# Refining an antibody against a cupredoxin domain

The starting design was an antibody Fv that sat with all three heavy-chain CDR loops, plus CDR-L1 and CDR-L3, against a cupredoxin domain-containing protein from an unclassified Nonomuraea.

Target sequence: MINVTVNEFSFVIAKRDLAAGTYTFMIDNVGSAPHAMALEGPAVGTQQSDVVDGGKQTEWTVTLQAGTYEVWCPVGNHRAQGMETTLTVK

Starting design: VH: QVQLLQGGAGLLKPSETLSLTCAVYGGFSSFDSISWIRQPPGKGLEWIGEIHSVGYKEYNPSLESRISISVDTSKNQVFLRVRFVTAADTAVYFCSGMKLSIRRGTLKDIWGQGTMVTVSS VL: DIVMTQSPLSLPVTPGEPASISCRSSQSLVNRKGNNLLVWYLQKPGQAPHLLIYLASNRASGVPGRFSGSGSGTDFTLKISRVEVEDVGVYYCMQLLSDTRTFGQGTKLEIK

Predicted structure:
């Protein structure tokens, strides 16, 4: 279980250095705009959570192999606003 | 390679519905969004709208009441519909895929070949 | 909507001479991270537009070094240091800051 807080326009991920394995992200949208979490890694195509409306939460379970992952919000222009980060999986 | 191939074409009569297809070779994961852009003969580019990988949609406000953009992810196809066409909708219609990363400073931007649509008088 | 205004709209040029195209936006194109979300396209006759410059100053892959972009906020410039015959076409600026995309009117670059 990893807590992820999102708003306009950032991610705060409680643990960003992970071992390979299956994780449940608890995505908490503390902003007012809808957000989602997308990720893409070297051996894995794009995976995406459901859209989370402002003030709502969702769980998203993902299996991660070793690699560096790009993480971004795929809603609207949020990535262009800089809503992106990385995860490292060993 | 990643390509956008457009389908649909032709001559429409006023009040008909325009339907166009954009096939995304290489899959939707190649892009964050697919847009539709049109260009009347001899005129500039007008953005119609776009669909994002999560299904979120944005439309040009001036066209919003008449347009819809949809996707069939199993076929990697994006669709444009424009209802109640008039001669003012005569244009070349393009689809375009975009993937921008501010962190990496990169932009992937690929356009389809364009489809000429003529609405008779 | 963010209005994009280009000047000039028509630009006759002799090959070998420089060219400069202005693009102004009705509001700042700077995102929260300080990036200028401005793109330049070239549309050659009979073709779809293709990317020249993004983030105001980054040259796209395969674009010759004679093309450069500059500017920030609301005022942007595309420069061609020495125009070649293959550069003819219509140049468009476009903004990526808002939820919608808007293009400038286009600048038609022609020889003579």

Every structure and binding effect here came from computation rather than measurement. Numbering runs sequentially along each chain. Antibody residues are labelled heavy or light, and all others belong to the target.

CDR-H3 and the light chain met around the target's helical R79, A80 and Q81, while CDR-H2 covered loop residues Q48, V51 and P74 to G76. Salt bridges joined heavy D32 to R79, heavy K99 to E40 and heavy R103 to E70. Each round mutated the incumbent, the best design so far.

## Round 1

Heavy V54G removed a CDR-H2 side chain nestled against Q48, V51 and P74, while light K33N shortened a CDR-L1 lysine resting on G82. The pair weakened predicted binding and was dropped. The glycine backbone hydrogen-bonded to Q48, and the asparagine only grazed G82. Lost packing at either site probably outweighed the added hydrogen bonding.

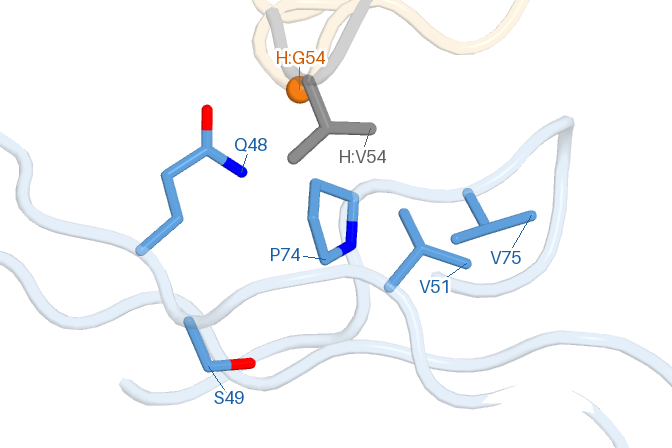
Heavy V54G near Q48, V51 and P74, with the old side chain gray, the new residue orange and target residues blue. Each close-up shows one of several predicted models, with close polar atoms joined by dashes; the discussion ignores those that don't recur across predictions.

## Round 2

Heavy K99L replaced the CDR-H3 partner of E40, and light L96R put a charge in CDR-L3 where leucine had skimmed A80. The variant was predicted to bind far less avidly than the incumbent and was discarded. No reliable pose emerged, so explanations remained guesses: leucine cannot form a salt bridge, and arginine may have been hard to accommodate.

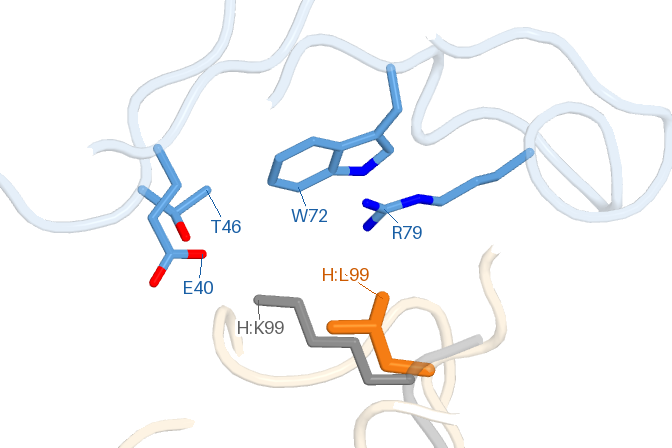
Heavy K99L with target E40, T46, W72 and R79.

## Round 3

Heavy L100Q in CDR-H3 and light L37W in CDR-L1 changed leucines that both lay against A80. The computed result was a large regression from the incumbent, which stayed. Glutamine leaned on R79 and tryptophan hydrogen-bonded to the A80 backbone, but heavy I102 lost its packing on A80 and G82. Added polarity or bulk may have disturbed the fit around this small alanine.

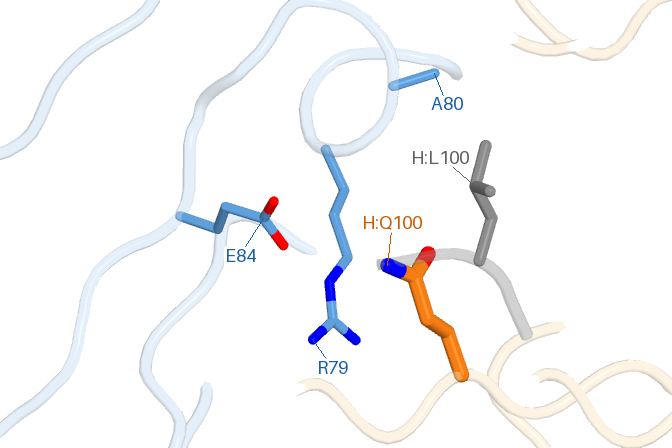
Heavy L100Q beside target R79, A80 and E84.

## Round 4

Heavy I102E charged a CDR-H3 position that touched A80 and G82 and bonded through its backbone to E84. Light D99R reversed a CDR-L3 charge at the fringe of N77. With both made, the antibody was expected to bind much worse, so neither was kept. The complex could not be modelled confidently, though repulsion between glutamate and E84 was plausible.

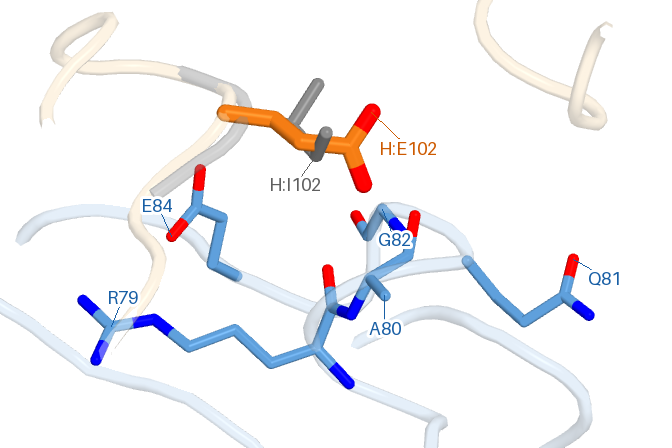
Heavy I102E near target A80, G82 and E84.

## Round 5

Heavy I102K placed the opposite charge beside A80 and G82, and light R32K altered the CDR-L1 residue lying on F9. The short version: far worse predicted binding, and the incumbent stood. Again the pose was uncertain. Setbacks with either charge suggested that heavy position 102 preferred a nonpolar side chain, although neither mutation was tested alone.

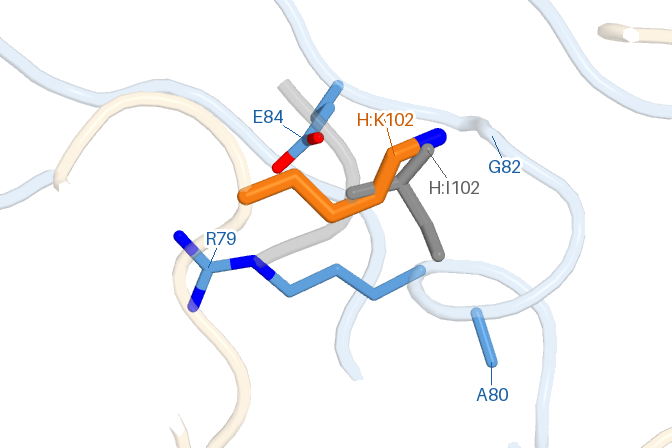
Heavy I102K near target A80, G82 and E84.

## Round 6

Light R32G removed the side chain on F9, while light S98N changed a CDR-L3 serine that scarcely reached N77. Introducing them kept predicted affinity about level, and the incumbent remained. Glycine brushed Q81 and the asparagine backbone bonded to N77, perhaps offsetting packing lost on F9, G76 and G82.

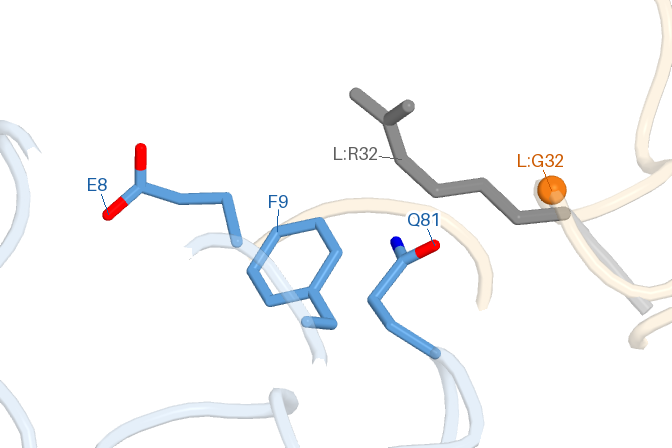
Light R32G with target E8, F9 and Q81.

## Round 7

Heavy H52F replaced a CDR-H2 histidine that lay on G76 and hydrogen-bonded to its backbone. Heavy I102L reshaped the side chain over A80 and G82. Together they improved predicted binding and entered the incumbent.

Phenylalanine still covered G76, without the hydrogen bond, and leucine retained A80 and the backbone bond to E84. Contacts were lost overall, so they did not explain the gain. Nonpolar groups may simply have been cheaper to bury here.

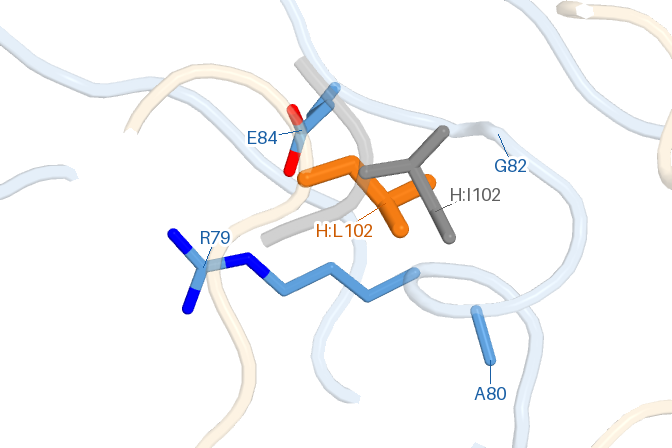
Heavy I102L beside target A80, G82 and E84.

## Round 8

Heavy S53T added a methyl group to a CDR-H2 residue hydrogen-bonded to Q48. Light R32N shortened an arginine that by now bonded to the F9 backbone. This variant was predicted to bind more avidly than the incumbent, and replaced it.

Threonine preserved the bonds to Q48. Asparagine kept the F9 bond, added hydrogen bonds to the Q81 backbone and settled against G82. A short amide probably suited this stretch of main chain, though threonine may also have contributed.

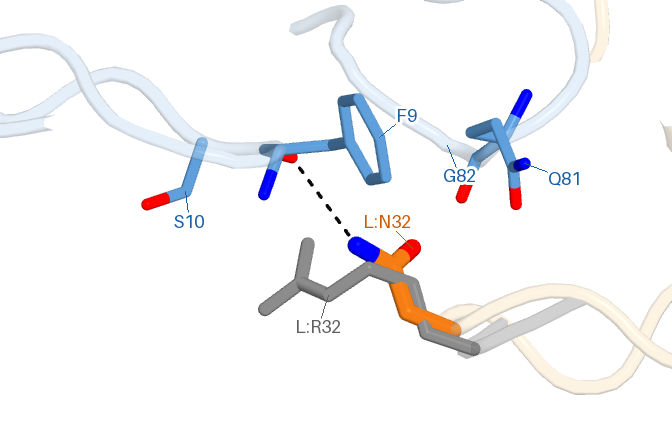
Light R32N among target F9, S10, Q81 and G82.

## Round 9

Heavy T53P replaced the threonine bonded to Q48, and light L96H changed the leucine at the edge of A80. The prediction showed essentially no change from the incumbent, which was retained. Proline, lacking a hydroxyl and a backbone NH, lost the Q48 bonds, while histidine only skimmed N77 and A80. The contacts did not explain this tolerance.

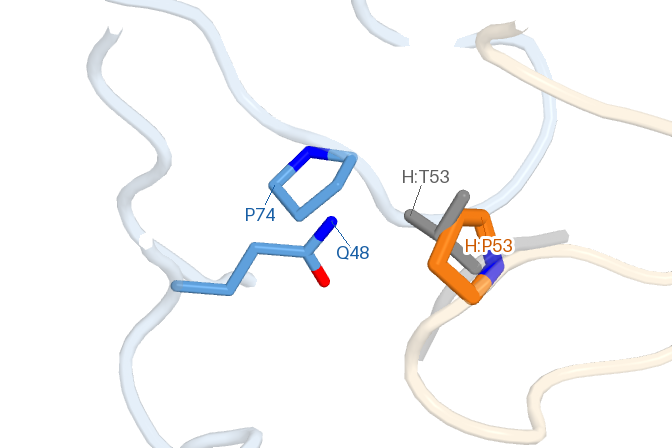
Heavy T53P with target Q48 and P74.

## Round 10

Heavy L102Q made the side chain now resting on G82 and E84 polar. Light N31P replaced a CDR-L1 asparagine that bonded to the A80 backbone and touched Q81. With these made, the antibody was expected to bind worse, and both were dropped.

Glutamine gained a bond to the A80 backbone, but proline could not donate one, and neighbouring light N32 lost contacts with F9, Q81 and G82. A disturbed CDR-L1 or a buried polar group could have been responsible.

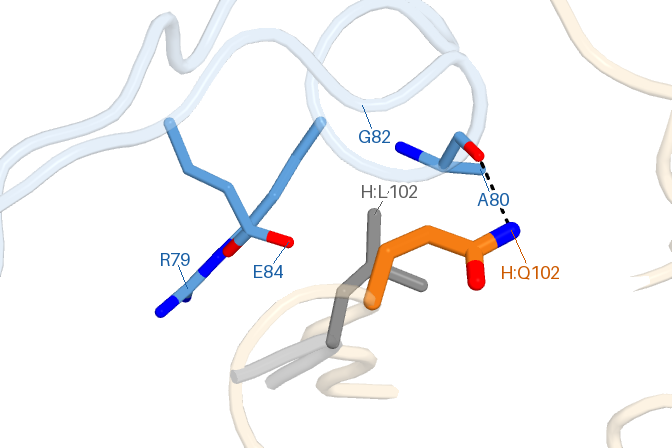
Heavy L102Q near target A80, G82 and E84.

## Round 11

Heavy T53L removed the hydroxyl bonded to Q48. Light L97F enlarged a CDR-L3 leucine that lay on Q81 and made backbone bonds to N77 and Q81. In short, predicted binding was worse, and the incumbent held.

The new leucine packed against Q48 with only its backbone still hydrogen-bonded, while phenylalanine kept the old contacts. Light N32 lost bonds to F9 and Q81. Since proline had been tolerated at heavy 53, added bulk seemed a likelier cause than the missing hydroxyl.

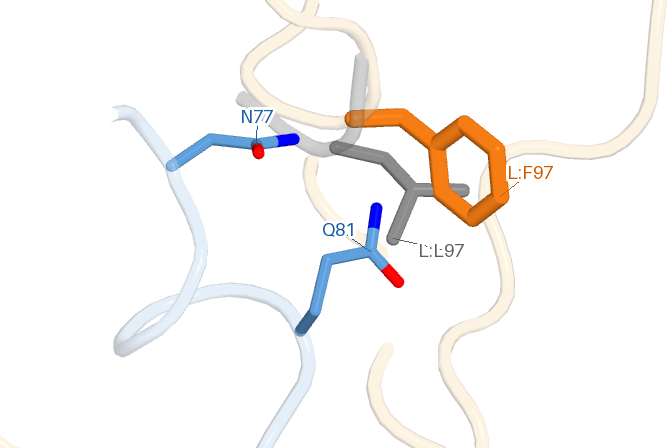
Light L97F beside target N77 and Q81.

## Round 12

In CDR-H3, heavy R103A trimmed an arginine that paired with E70 and lay against T86, while heavy G105L changed a residue with no lasting target contact. Introducing both raised predicted affinity, and they were carried forward.

Alanine kept the backbone bond to E84, and leucine made no steady contact. E70 still had partners, gaining a hydrogen bond from heavy S101 and pairing with heavy R104, and heavy F52 reached N77. The loop may have settled better, possibly helped by losing a flexible glycine.

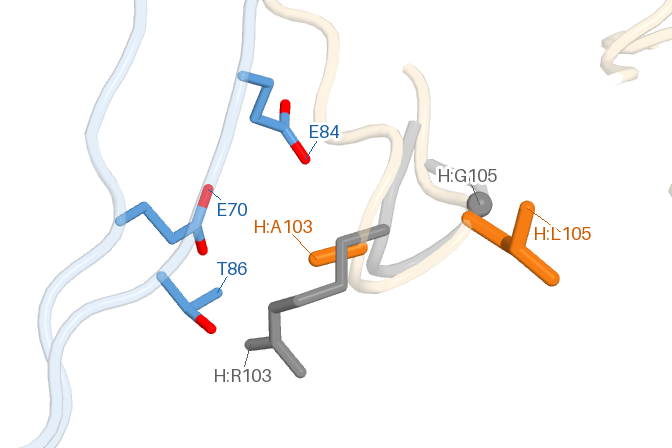
Heavy R103A and G105L with target E70, E84 and T86.

## Round 13

Light K33G removed a lysine that now lay on G82 and bonded to the backbones of G82 and E84. Light D99K reversed a charge bordering N77 and Q81. The pair greatly weakened predicted binding and was discarded.

Glycine lost touch with the target, the new lysine barely reached N77, and heavy F52 and light L96 let go of N77. The missing light K33 contacts probably mattered, but a positive charge at light 99 had also accompanied the large loss in round 4.

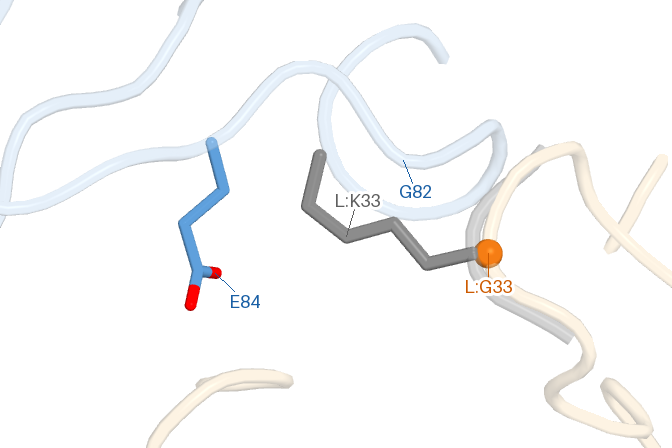
Light K33G with target G82 and E84.

## Round 14

Light L37V shortened the leucine against A80, and light N58Y changed a CDR-L2 residue without steady target contact. The variant was expected to bind about as well as the incumbent, which stayed. Valine just reached A80 and tyrosine remained off the target, suggesting that light 37 could tolerate a smaller nonpolar group.

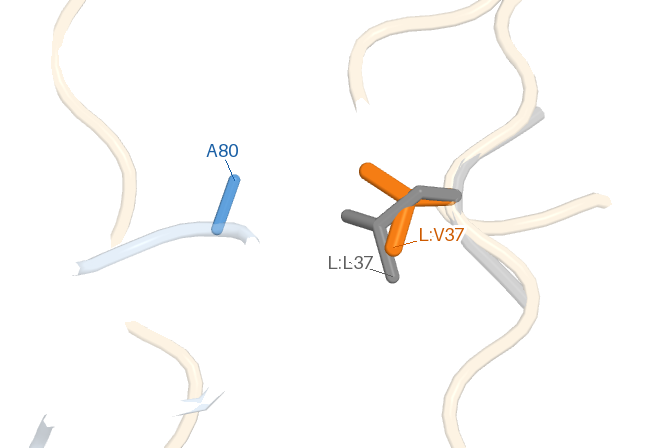
Light L37V beside target A80.

## Round 15

Heavy I34V in CDR-H1 and light N35L in CDR-L1 altered residues with no persistent target contact. The computed result was no real change from the incumbent, and neither was adopted. Light R101 gained a hydrogen bond to N77, but both new residues stayed outside the interface, which probably explained the neutral outcome.

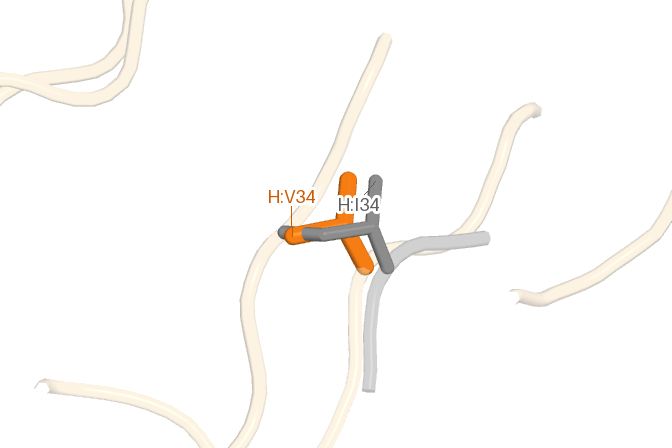
Heavy I34V, with no target residue near enough to draw.

## Round 16

Heavy L100F enlarged the leucine on A80, and heavy A103V added branching where the backbone bonded to E84. With both made, the antibody was expected to bind worse, so the incumbent was kept.

Phenylalanine spread over R79 and A80, and valine touched E84 and T86. However, the valine backbone made no bond to E84, and heavy L102 lost its packing on G82 and E84. The larger side chains may have displaced the loop.

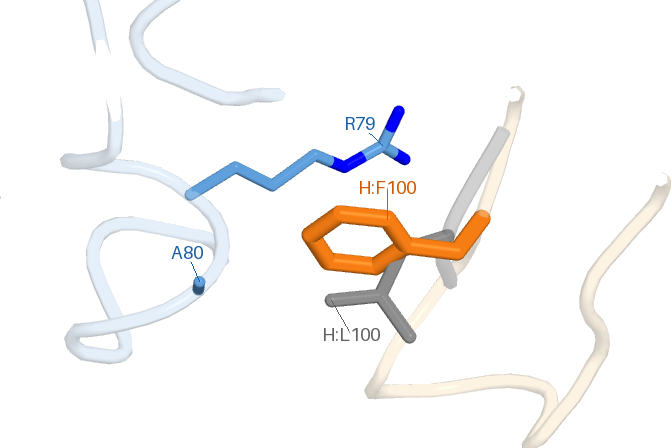
Heavy L100F beside target R79 and A80.

## The final design

The best design came from round 12 and carried heavy H52F, S53T, I102L, R103A and G105L, plus light R32N. It was predicted to bind far better than the start, with a confidently modelled interface.

Final sequence: VH: QVQLLQGGAGLLKPSETLSLTCAVYGGFSSFDSISWIRQPPGKGLEWIGEIFTVGYKEYNPSLESRISISVDTSKNQVFLRVRFVTAADTAVYFCSGMKLSLARLTLKDIWGQGTMVTVSS VL: DIVMTQSPLSLPVTPGEPASISCRSSQSLVNNKGNNLLVWYLQKPGQAPHLLIYLASNRASGVPGRFSGSGSGTDFTLKISRVEVEDVGVYYCMQLLSDTRTFGQGTKLEIK

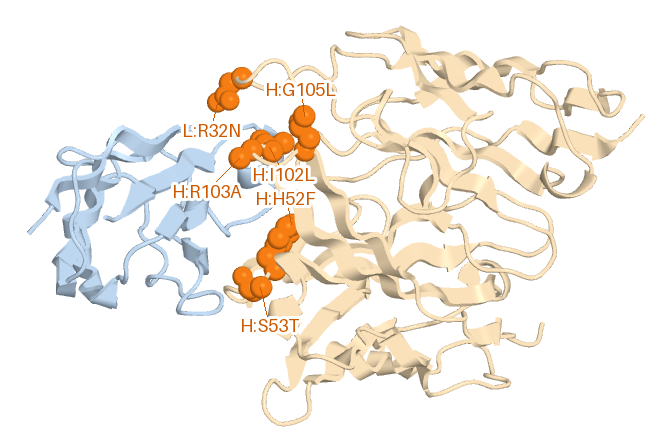
The final complex, with the target pale blue, the antibody pale orange and side chains that differ from the start as orange spheres.

## What this target wants

The predictions favored moderately sized nonpolar side chains around A80 and G82, namely leucines at heavy 100, heavy 102 and light 37, with valine tolerated at the last. Over the P74 to N77 loop, they favored the aromatic and aliphatic surfaces of heavy F52, V54 and Y56, with compact heavy T53 beside Q48.

Much of the favored polar contact involved main chain. The amides of light N31 and N32 and the amine of light K33 bonded to target backbone, while the CDR-L3 backbone held N77 and Q81 and the CDR-H3 backbone held E84. Charges were matched by heavy D32 against R79, heavy K99 against E40 and heavy R104 against E70, with a small residue sufficient at heavy 103.

The predictions disfavored variants with charged or polar residues at heavy 102, glutamine at heavy 100, large aromatics around A80 or at light 97, proline at light 31 or positive charge at light 99. Losing heavy V54, heavy K99 or light K33 also accompanied poorer predicted binding. Because every mutation came paired with another, each single-position preference remained an inference.